# Side-chain replacements in a minibinder against a dual specificity phosphatase

A loop tyrosine, ringed by binder side chains, marked the binding site on a dual specificity protein phosphatase from Sauria. The starting design, a 91-residue minibinder, met this site mainly through the first of its two helices.

Target sequence: MRRWLVPGGAGAGPAGASAPRGPLAGGGGGSAMAEYQISVEELNDLLANGSGCYSLPSAHSNEVVPRIHVGNAFIAKNIMRLQRLGITHVLNAAEGKSFMHVNTNAEFYEGTGIRYHGIKANDTQEFNLSRYFEEAADFIEKALAQKDGQVFVHCREGYSRSPTLVIAYLMLRQNMDVKTALCTVRQKREIGPNDGFLRQLCQLNERLLKEGKLKP

Starting design: SAEDERAESAFQRGHKALVRLALKYIFIVLDLEMAPEKDKGSEDGQDIKNRKKFKKMLKKYRKLLKKTLKKIKRAAKENARKRRRRARRRQ

Predicted structure:
């Protein structure tokens, strides 16, 4: 059965060259407890906010949770605006030199009082962003542990890589399930993480459920 | 019906692709618009190479947008045709 799949980003390599035969929608069989499994389709429905349609961001940046901001590269490079927002920490989820990345680093913020962390992520379904979930959550947590600390989490467009890391933070450090975390961010900013990132968030949700770490 | 739900899901997936590609295209255009301000201090072969890479990427994304739009138009036409058939059967 050929489902119309949307490739994440500009034609990343042959993604799904051996796509698992099992990714039928609603793969939770067995007991009623197995129906707690959350699918990429469910997350996409939440992103589309019941309309079946997705939206472009209406602002360069948004405070999606108190003291946590998500935004694009233009705000990230505007040090005066970051300082006016009270930003003390910047997490670049798209560090790199290509046109699909943001070419900033710790040196760019040197002398500004802004602490920096960079993650070299691609916005493709095949990119393993989940390997960075803990280190991103640690950096966000460190920012919030500072008095008046505020963190700006960005990528190029503020649409996929950076909101995924914030959602993962909410799951890992605030013990939210994936639906609650995604809706918390989506309520404040138009976002659309690629389906691979959504799948990785679903996998994190399953792991946290098994470990008994999610709030009821 | 299940057929209608599959067609609506295909439209939704196509719309996501369209919005994501459009956003990437917009930011490529914005990057080109900002390049003139960085030319004040230096112009060299690297700046020329960067502009050529930018234009090549723009052409690539324009192609992808056209392909994605065609897929969405087909999905939308299929949805409309199915709704008309369903409306006739209810009479």
């Amino acid at each position: 059965m050929r489902r119309w799949l949307v490739p994440g980003g500009a034609g990343a390599g042959p993604a799904g060259a051996s796509a698992p035969r099992g990714p039928l929608a609603g793969g939770g069989g067995g007991s009623a407890m197995a129906e707690y499994q959350i699918s990429v389709e469910e997350l996409n429905d939440l992103l589309a906010n019941g309309s079946g349609c997705y939206s472009l961001p209406s602002a360069h940046s948004n405070e999606v949770v108190p003291r946590i901001h998500v935004g694009n590269a233009f705000i990230a490079k505007n040090i005066m605006r970051l300082q006016r927002l009270g930003i003390t920490h910047v997490l670049n989820a798209a560090e790199g030199k290509s046109f699909m990345h943001v070419n900033t680093n710790a040196e760019f913020y040197e002398g500004t009082g802004i602490r920096y962390h960079g993650i070299k992520a691609n916005d493709t379904q095949e990119f393993n962003l989940s390997r960075y979930f803990e280190e991103a959550a640690d950096f966000i947590e460190k920012a919030l542990a500072q008095k008046d600390g505020q963190v700006f989490v960005h990528c190029r467009e503020g649409y996929s890589r950076s909101p995924t890391l914030v959602i993962a933070y909410l799951m890992l450090r605030q013990n939210m399930d994936v639906k609650t975390a995604l809706c918390t961010v989506r309520q404040k900013r138009e976002i659309g993480p690629n389906d691979g990132f959504l799948r990785q968030l679903c996998q994190l949700n399953e792991r946290l459920l098994k470990e008994g770490k999610l709030k009821p | 019906s299940a057929e209608d739900e599959r067609a609506e899901s295909a439209f939704q997936r196509g719309h996501k692709a369209l919005v994501r590609l459009a956003l990437k295209y917009i930011f490529i255009v914005l990057d080109l618009e900002m390049a003139p301000e960085k030319d004040k201090g230096s112009e060299d072969g690297q700046d020329i190479k960067n502009r050529k890479k930018f234009k090549k990427m723009l052409k690539k994304y324009r192609k992808l947008l056209k392909k994605t739009l065609k897929k969405i138009k087909r999905a939308a036409k299929e949805n409309a045709r199915k709704r008309r058939r369903r409306a006739r059967r209810r009479q």

All structures and binding effects described here were computed, and none was measured. Each step made one or two replacements in the template, the best design up to that point.

Step 1. His15→Ile and Met34→Leu changed the binder's first helix. His15 had packed against target Cys53 and Tyr54 and hydrogen-bonded to the Tyr54 backbone, while Met34 had grazed target Phe74. Computed binding was about level, and the template stayed. Leu34 packed against Phe74, but Ile15 only brushed Tyr54, the pose shifted, and binder Gln12 lost hydrogen bonds to target Asp45 and Tyr54. Gains and losses may have cancelled.

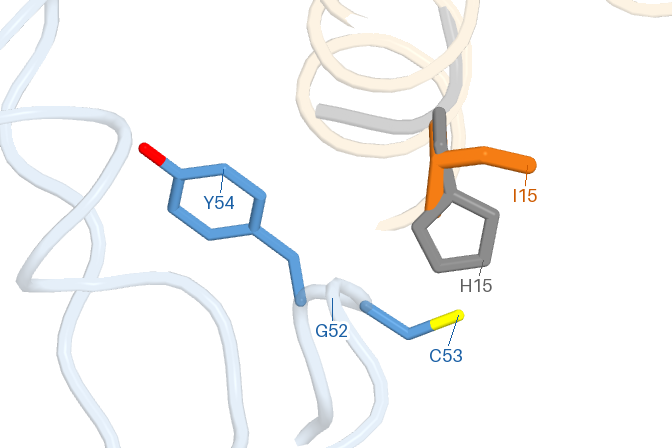
His15→Ile beside target Cys53 and Tyr54, with the old side chain gray, the new one orange and target residues blue. Here and below, any dashes link polar atoms that lie close in one sampled model; some don't hold up in repeat predictions, and the text doesn't count them.

Step 2. His15→Tyr was paired with Arg20→Thr. Binder Arg20 had formed a salt bridge with target Asp123, lain against Tyr159 and Asn194, and hydrogen-bonded to the Gly192 backbone. The pair was predicted to impair binding and was dropped. In a shifted pose, Tyr15 kept the histidine's packing without its hydrogen bond, and Thr20 scarcely reached Tyr159. Threonine may have been too short, although neither replacement was tested alone.

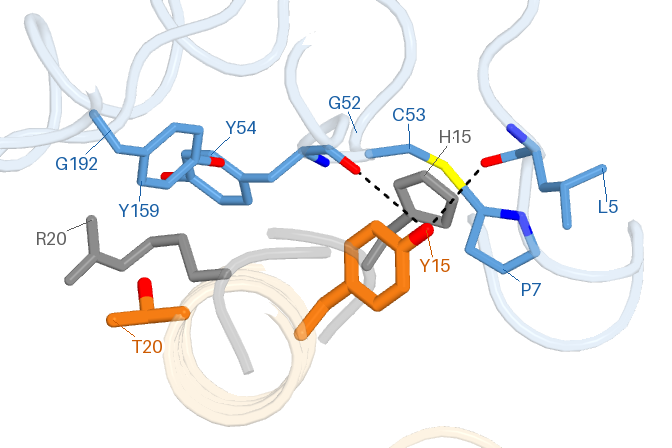
His15→Tyr and Arg20→Thr with target Cys53, Tyr54, Tyr159 and Gly192.

Step 3. Arg20→Met removed the charge that paired with target Asp123. The variant was comparable by the score and was not kept. Met20 still lay against target Tyr159 and Asn194, suggesting that a long side chain could serve without the salt bridge.

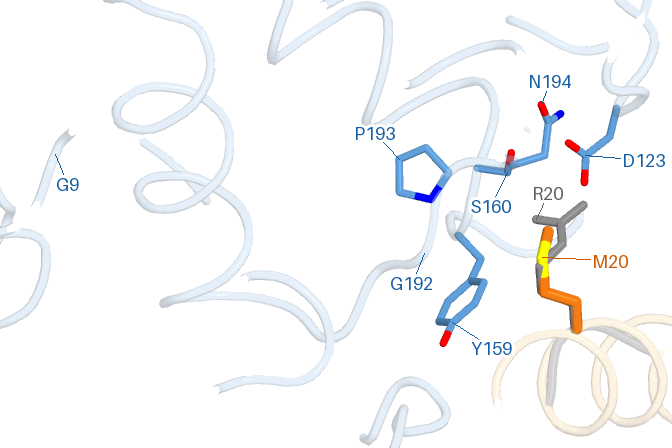
Arg20→Met with target Asp123, Tyr159 and Asn194.

Step 4. Phe11→Val and Tyr61→Gln replaced binder rings that had, respectively, rested on target Cys53 and brushed Met100. Predicted binding hardly moved, leaving the template in place. Neither new residue held a steady contact, but packing gained elsewhere, including binder Leu69 on target Leu56, may have compensated.

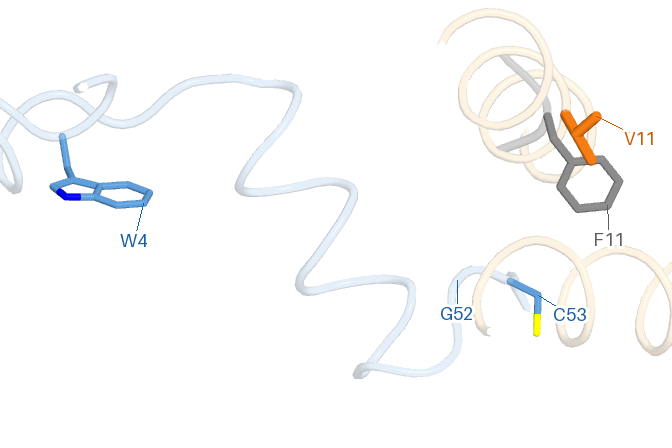
Phe11→Val with target Trp4, Gly52 and Cys53.

Step 5. His15→Trp enlarged the ring lying on target Cys53 and Tyr54. Computed binding held steady, and histidine was retained. Tryptophan, which also has a ring NH, reproduced the packing and the backbone hydrogen bond, so its extra bulk apparently added little.

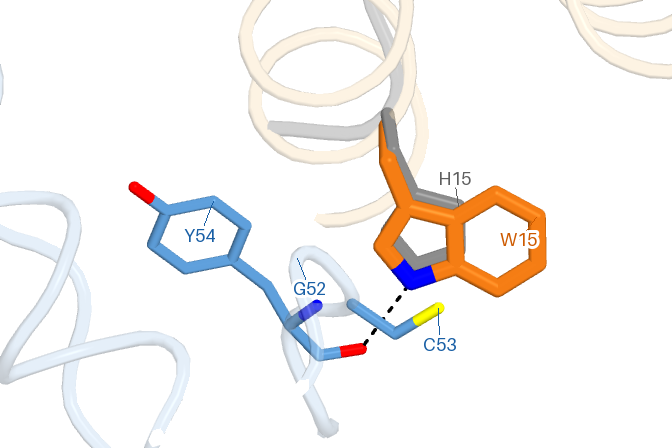
His15→Trp with target Gly52, Cys53 and Tyr54.

Step 6. Arg20→Gln replaced the partner of target Asp123 with a neutral amide. The variant roughly tied with the template and was set aside. Gln20 preserved the contacts with target Tyr159 and the Gly192 backbone, again suggesting that reach mattered more than charge.

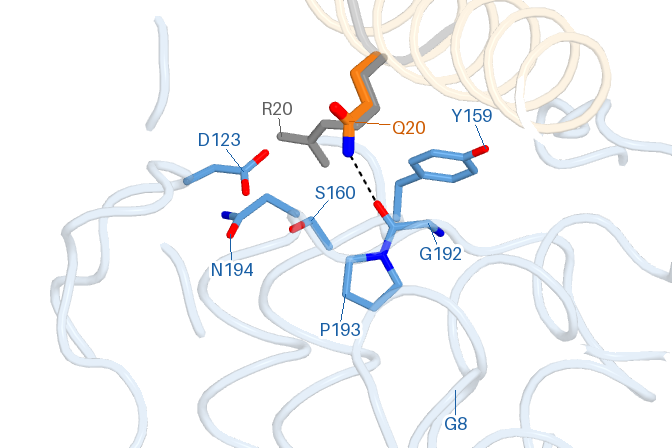
Arg20→Gln with target Asp123, Tyr159 and Gly192.

Step 7. Arg13→Glu accompanied Phe27→Trp. Arg13 had no stable target contact, whereas Phe27 had nestled among target Asn72, Phe74, Arg156 and Glu157. Predicted binding was similar, and neither replacement was kept. Glu13 stayed free of the target, and Trp27 added Ala73 to the existing partners. Phenylalanine probably already covered this patch adequately.

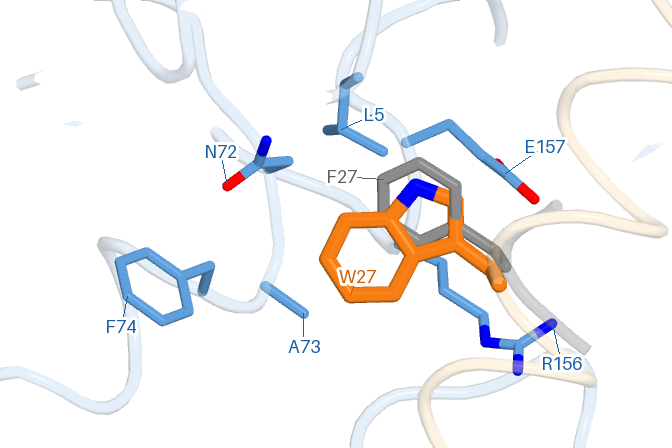
Phe27→Trp with target Asn72, Ala73, Phe74, Arg156 and Glu157.

Step 8. Val19→Met lengthened a side chain seated among target Tyr54, Leu56 and Tyr159. Computed binding changed little, so valine remained. Met19 kept Tyr54 and Leu56 but lost Tyr159, and this hydrophobic patch seemed to accept either shape.

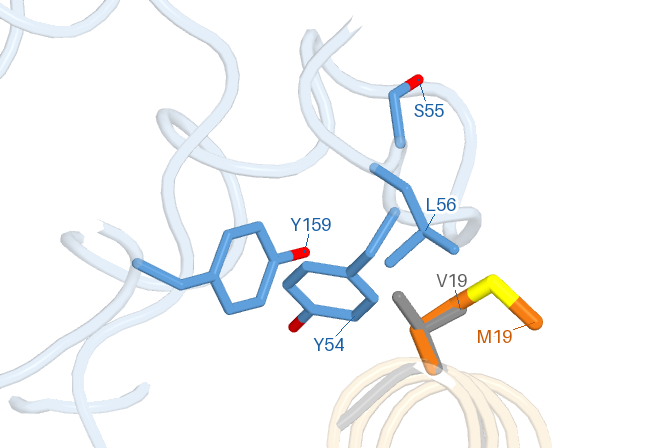
Val19→Met with target Tyr54, Leu56 and Tyr159.

Step 9. Ser9→Thr and Ile72→Phe altered one position in each binder helix. Ser9 had grazed target Glu41, and Ile72 had made no lasting contact. The pair was predicted to improve binding, and the variant became the template. Neither new residue touched the target steadily. Binder Met57 gained packing against target Phe99, but it had also done so in steps without benefit, so the contacts did not explain the result.

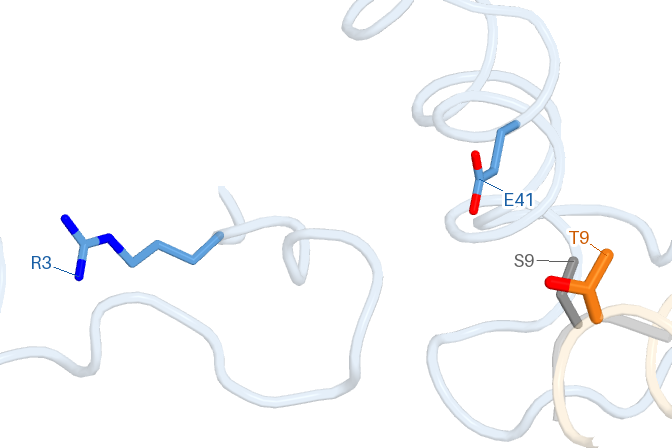
Ser9→Thr with target Arg3 and Glu41.

Step 10. Pro36→Leu changed a first-helix residue with no steady target contact. Computed binding went up, and the replacement was carried forward. Leu36 also stayed off the target, but the pose shifted. Binder Phe72 now packed against target Tyr54 and Leu56, and binder Asn79 hydrogen-bonded to the target Ser51 backbone, while binder Lys24 lost both its salt bridge to Asp123 and its proximity to the like-charged Arg161. Proline disrupts helical hydrogen bonding, so its removal may have let the helices settle differently.

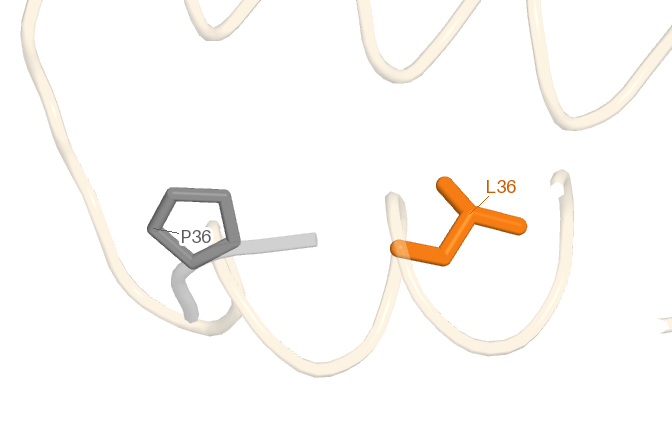
Pro36→Leu, with the old binder laid onto the new pose and no target residue near enough to draw.

Step 11. Thr9→Arg replaced a residue that lightly touched target Glu41 in the new template. The variant was equivalent by the score and was not adopted. Arg9 formed a salt bridge with Glu41, perhaps worth little against the cost of desolvating both charges.

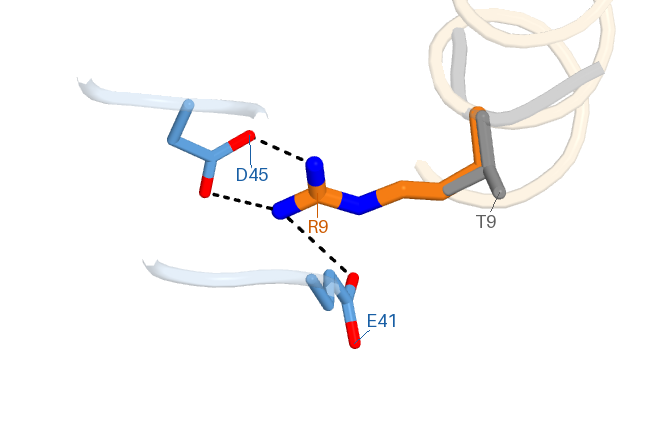
Thr9→Arg with target Glu41 and Asp45.

Step 12. Phe27→Met exchanged the ring that now contacted target Leu5, Asn72, Arg156 and Glu157 for a flexible chain. Predicted binding was essentially unchanged, as was the template. Met27 lost Leu5 and a backbone hydrogen bond to Arg156, but its remaining packing apparently sufficed.

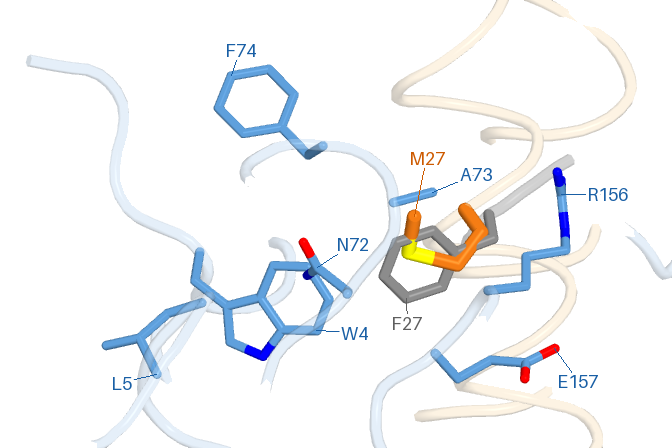
Phe27→Met with target Leu5, Asn72, Arg156 and Glu157.

Step 13. Arg62→Met removed a second-helix charge that had no regular target partner. Computed binding stayed level, and arginine was retained. Met62 found no partner either, consistent with a position outside the interface.

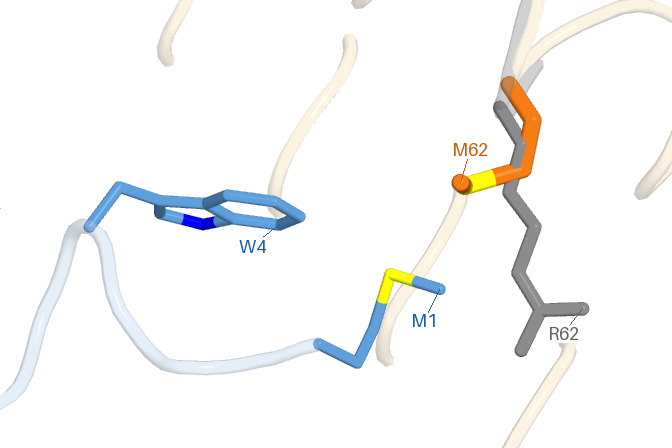
Arg62→Met with target Met1 and Trp4.

Step 14. Asp31→Gln neutralized and lengthened the binder side chain that formed a salt bridge with target Arg156. Computed binding went down sharply, and the variant was rejected. No reliable pose was obtained, so its contacts could not be read. The charge pair probably anchored this end of the helix.

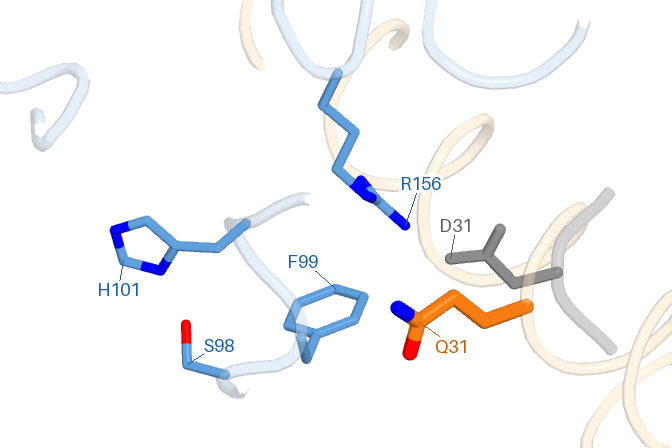
Asp31→Gln, laid onto the earlier design's pose, with target Phe99, His101 and Arg156.

Step 15. Phe27→Leu was combined with Arg83→Ser. Phe27 had occupied the patch beside target Arg156, while Arg83, in the second helix, had hydrogen-bonded to the backbone of target Gly50 and Ser51. The variant was inferior by the score and was discarded. Leu27 retained only packing against Arg156 and Glu157, and Ser83 had no stable contact. Either loss, or both, could have been responsible.

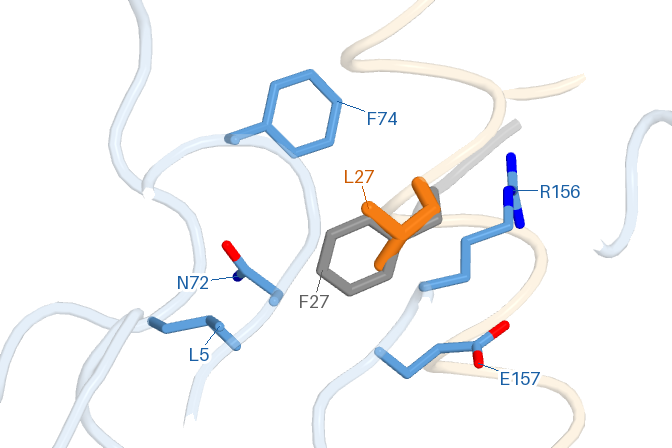
Phe27→Leu with target Leu5, Asn72, Arg156 and Glu157.

Step 16. Ile28→Phe enlarged a residue that had skimmed target Arg156. No clear change in binding was predicted, and the template stood. Phe28 packed against target Phe99, a contact that may have been too peripheral to matter.

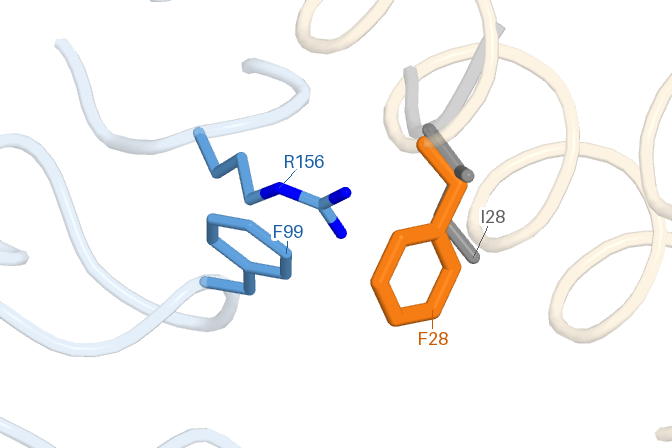
Ile28→Phe with target Phe99 and Arg156.

Step 17. Arg83→Thr shortened the side chain that reached target Gly50 and Ser51. Computed binding was about the same, and the replacement was not kept. Thr83 lost those contacts, while binder Arg13 gained a salt bridge with target Glu41. This tolerance pointed toward Leu27 as the liability in step 15, though only tentatively, since threonine is not serine and the new bridge may have compensated.

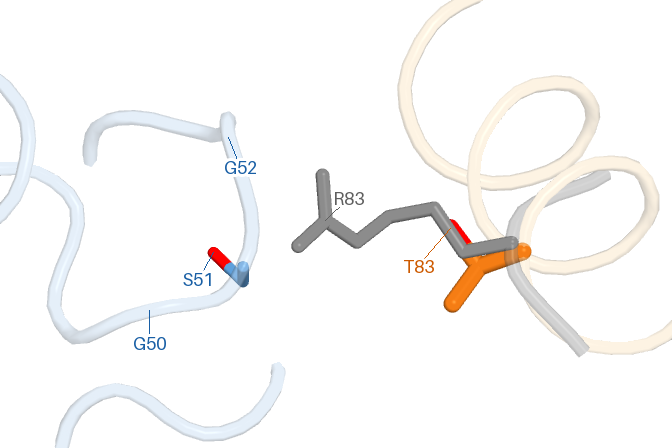
Arg83→Thr with target Gly50, Ser51 and Gly52.

The best design was the template from step 10, carrying Ser9→Thr, Pro36→Leu and Ile72→Phe. It was far superior to the start by the score, and its interface was predicted with confidence.

Final design: SAEDERAETAFQRGHKALVRLALKYIFIVLDLEMALEKDKGSEDGQDIKNRKKFKKMLKKYRKLLKKTLKKFKRAAKENARKRRRRARRRQ

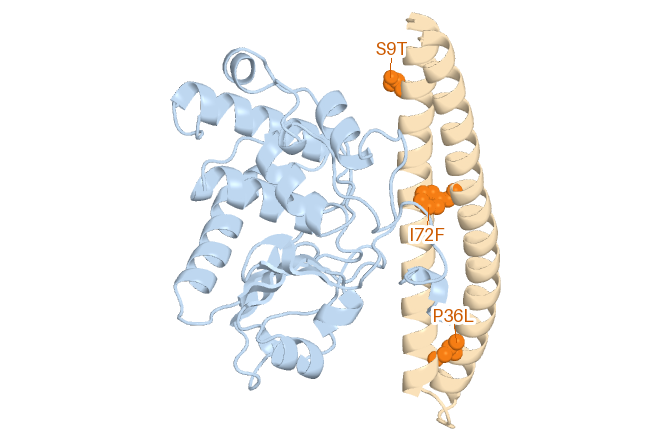
The final complex, with the target pale blue, the binder pale orange and side chains that differ from the start as orange spheres.

The predictions favored a binder whose first helix carried the interface, most clearly through an aspartate at position 31 facing target Arg156. At binder position 27, Phe, Trp and Met all served, each spanning target Asn72, Arg156 and Glu157. Hydrophobic side chains at 19, 23 and 26 covered the patch around target Leu56, joined by Phe72 once leucine had replaced proline at 36. Binder Gln12 and Lys16 supplied polar contacts around target Asn44, Asp45 and Asp195, but were never varied.

Position 20 accepted long side chains, charged or neutral, and position 15 accepted His or Trp against target Tyr54. Larger rings at 15 or 27 and an added salt bridge at 9 brought no predicted gain. The changes to avoid were glutamine at 31 and, with individual blame unresolved, the pairs Tyr15 with Thr20 and Leu27 with Ser83.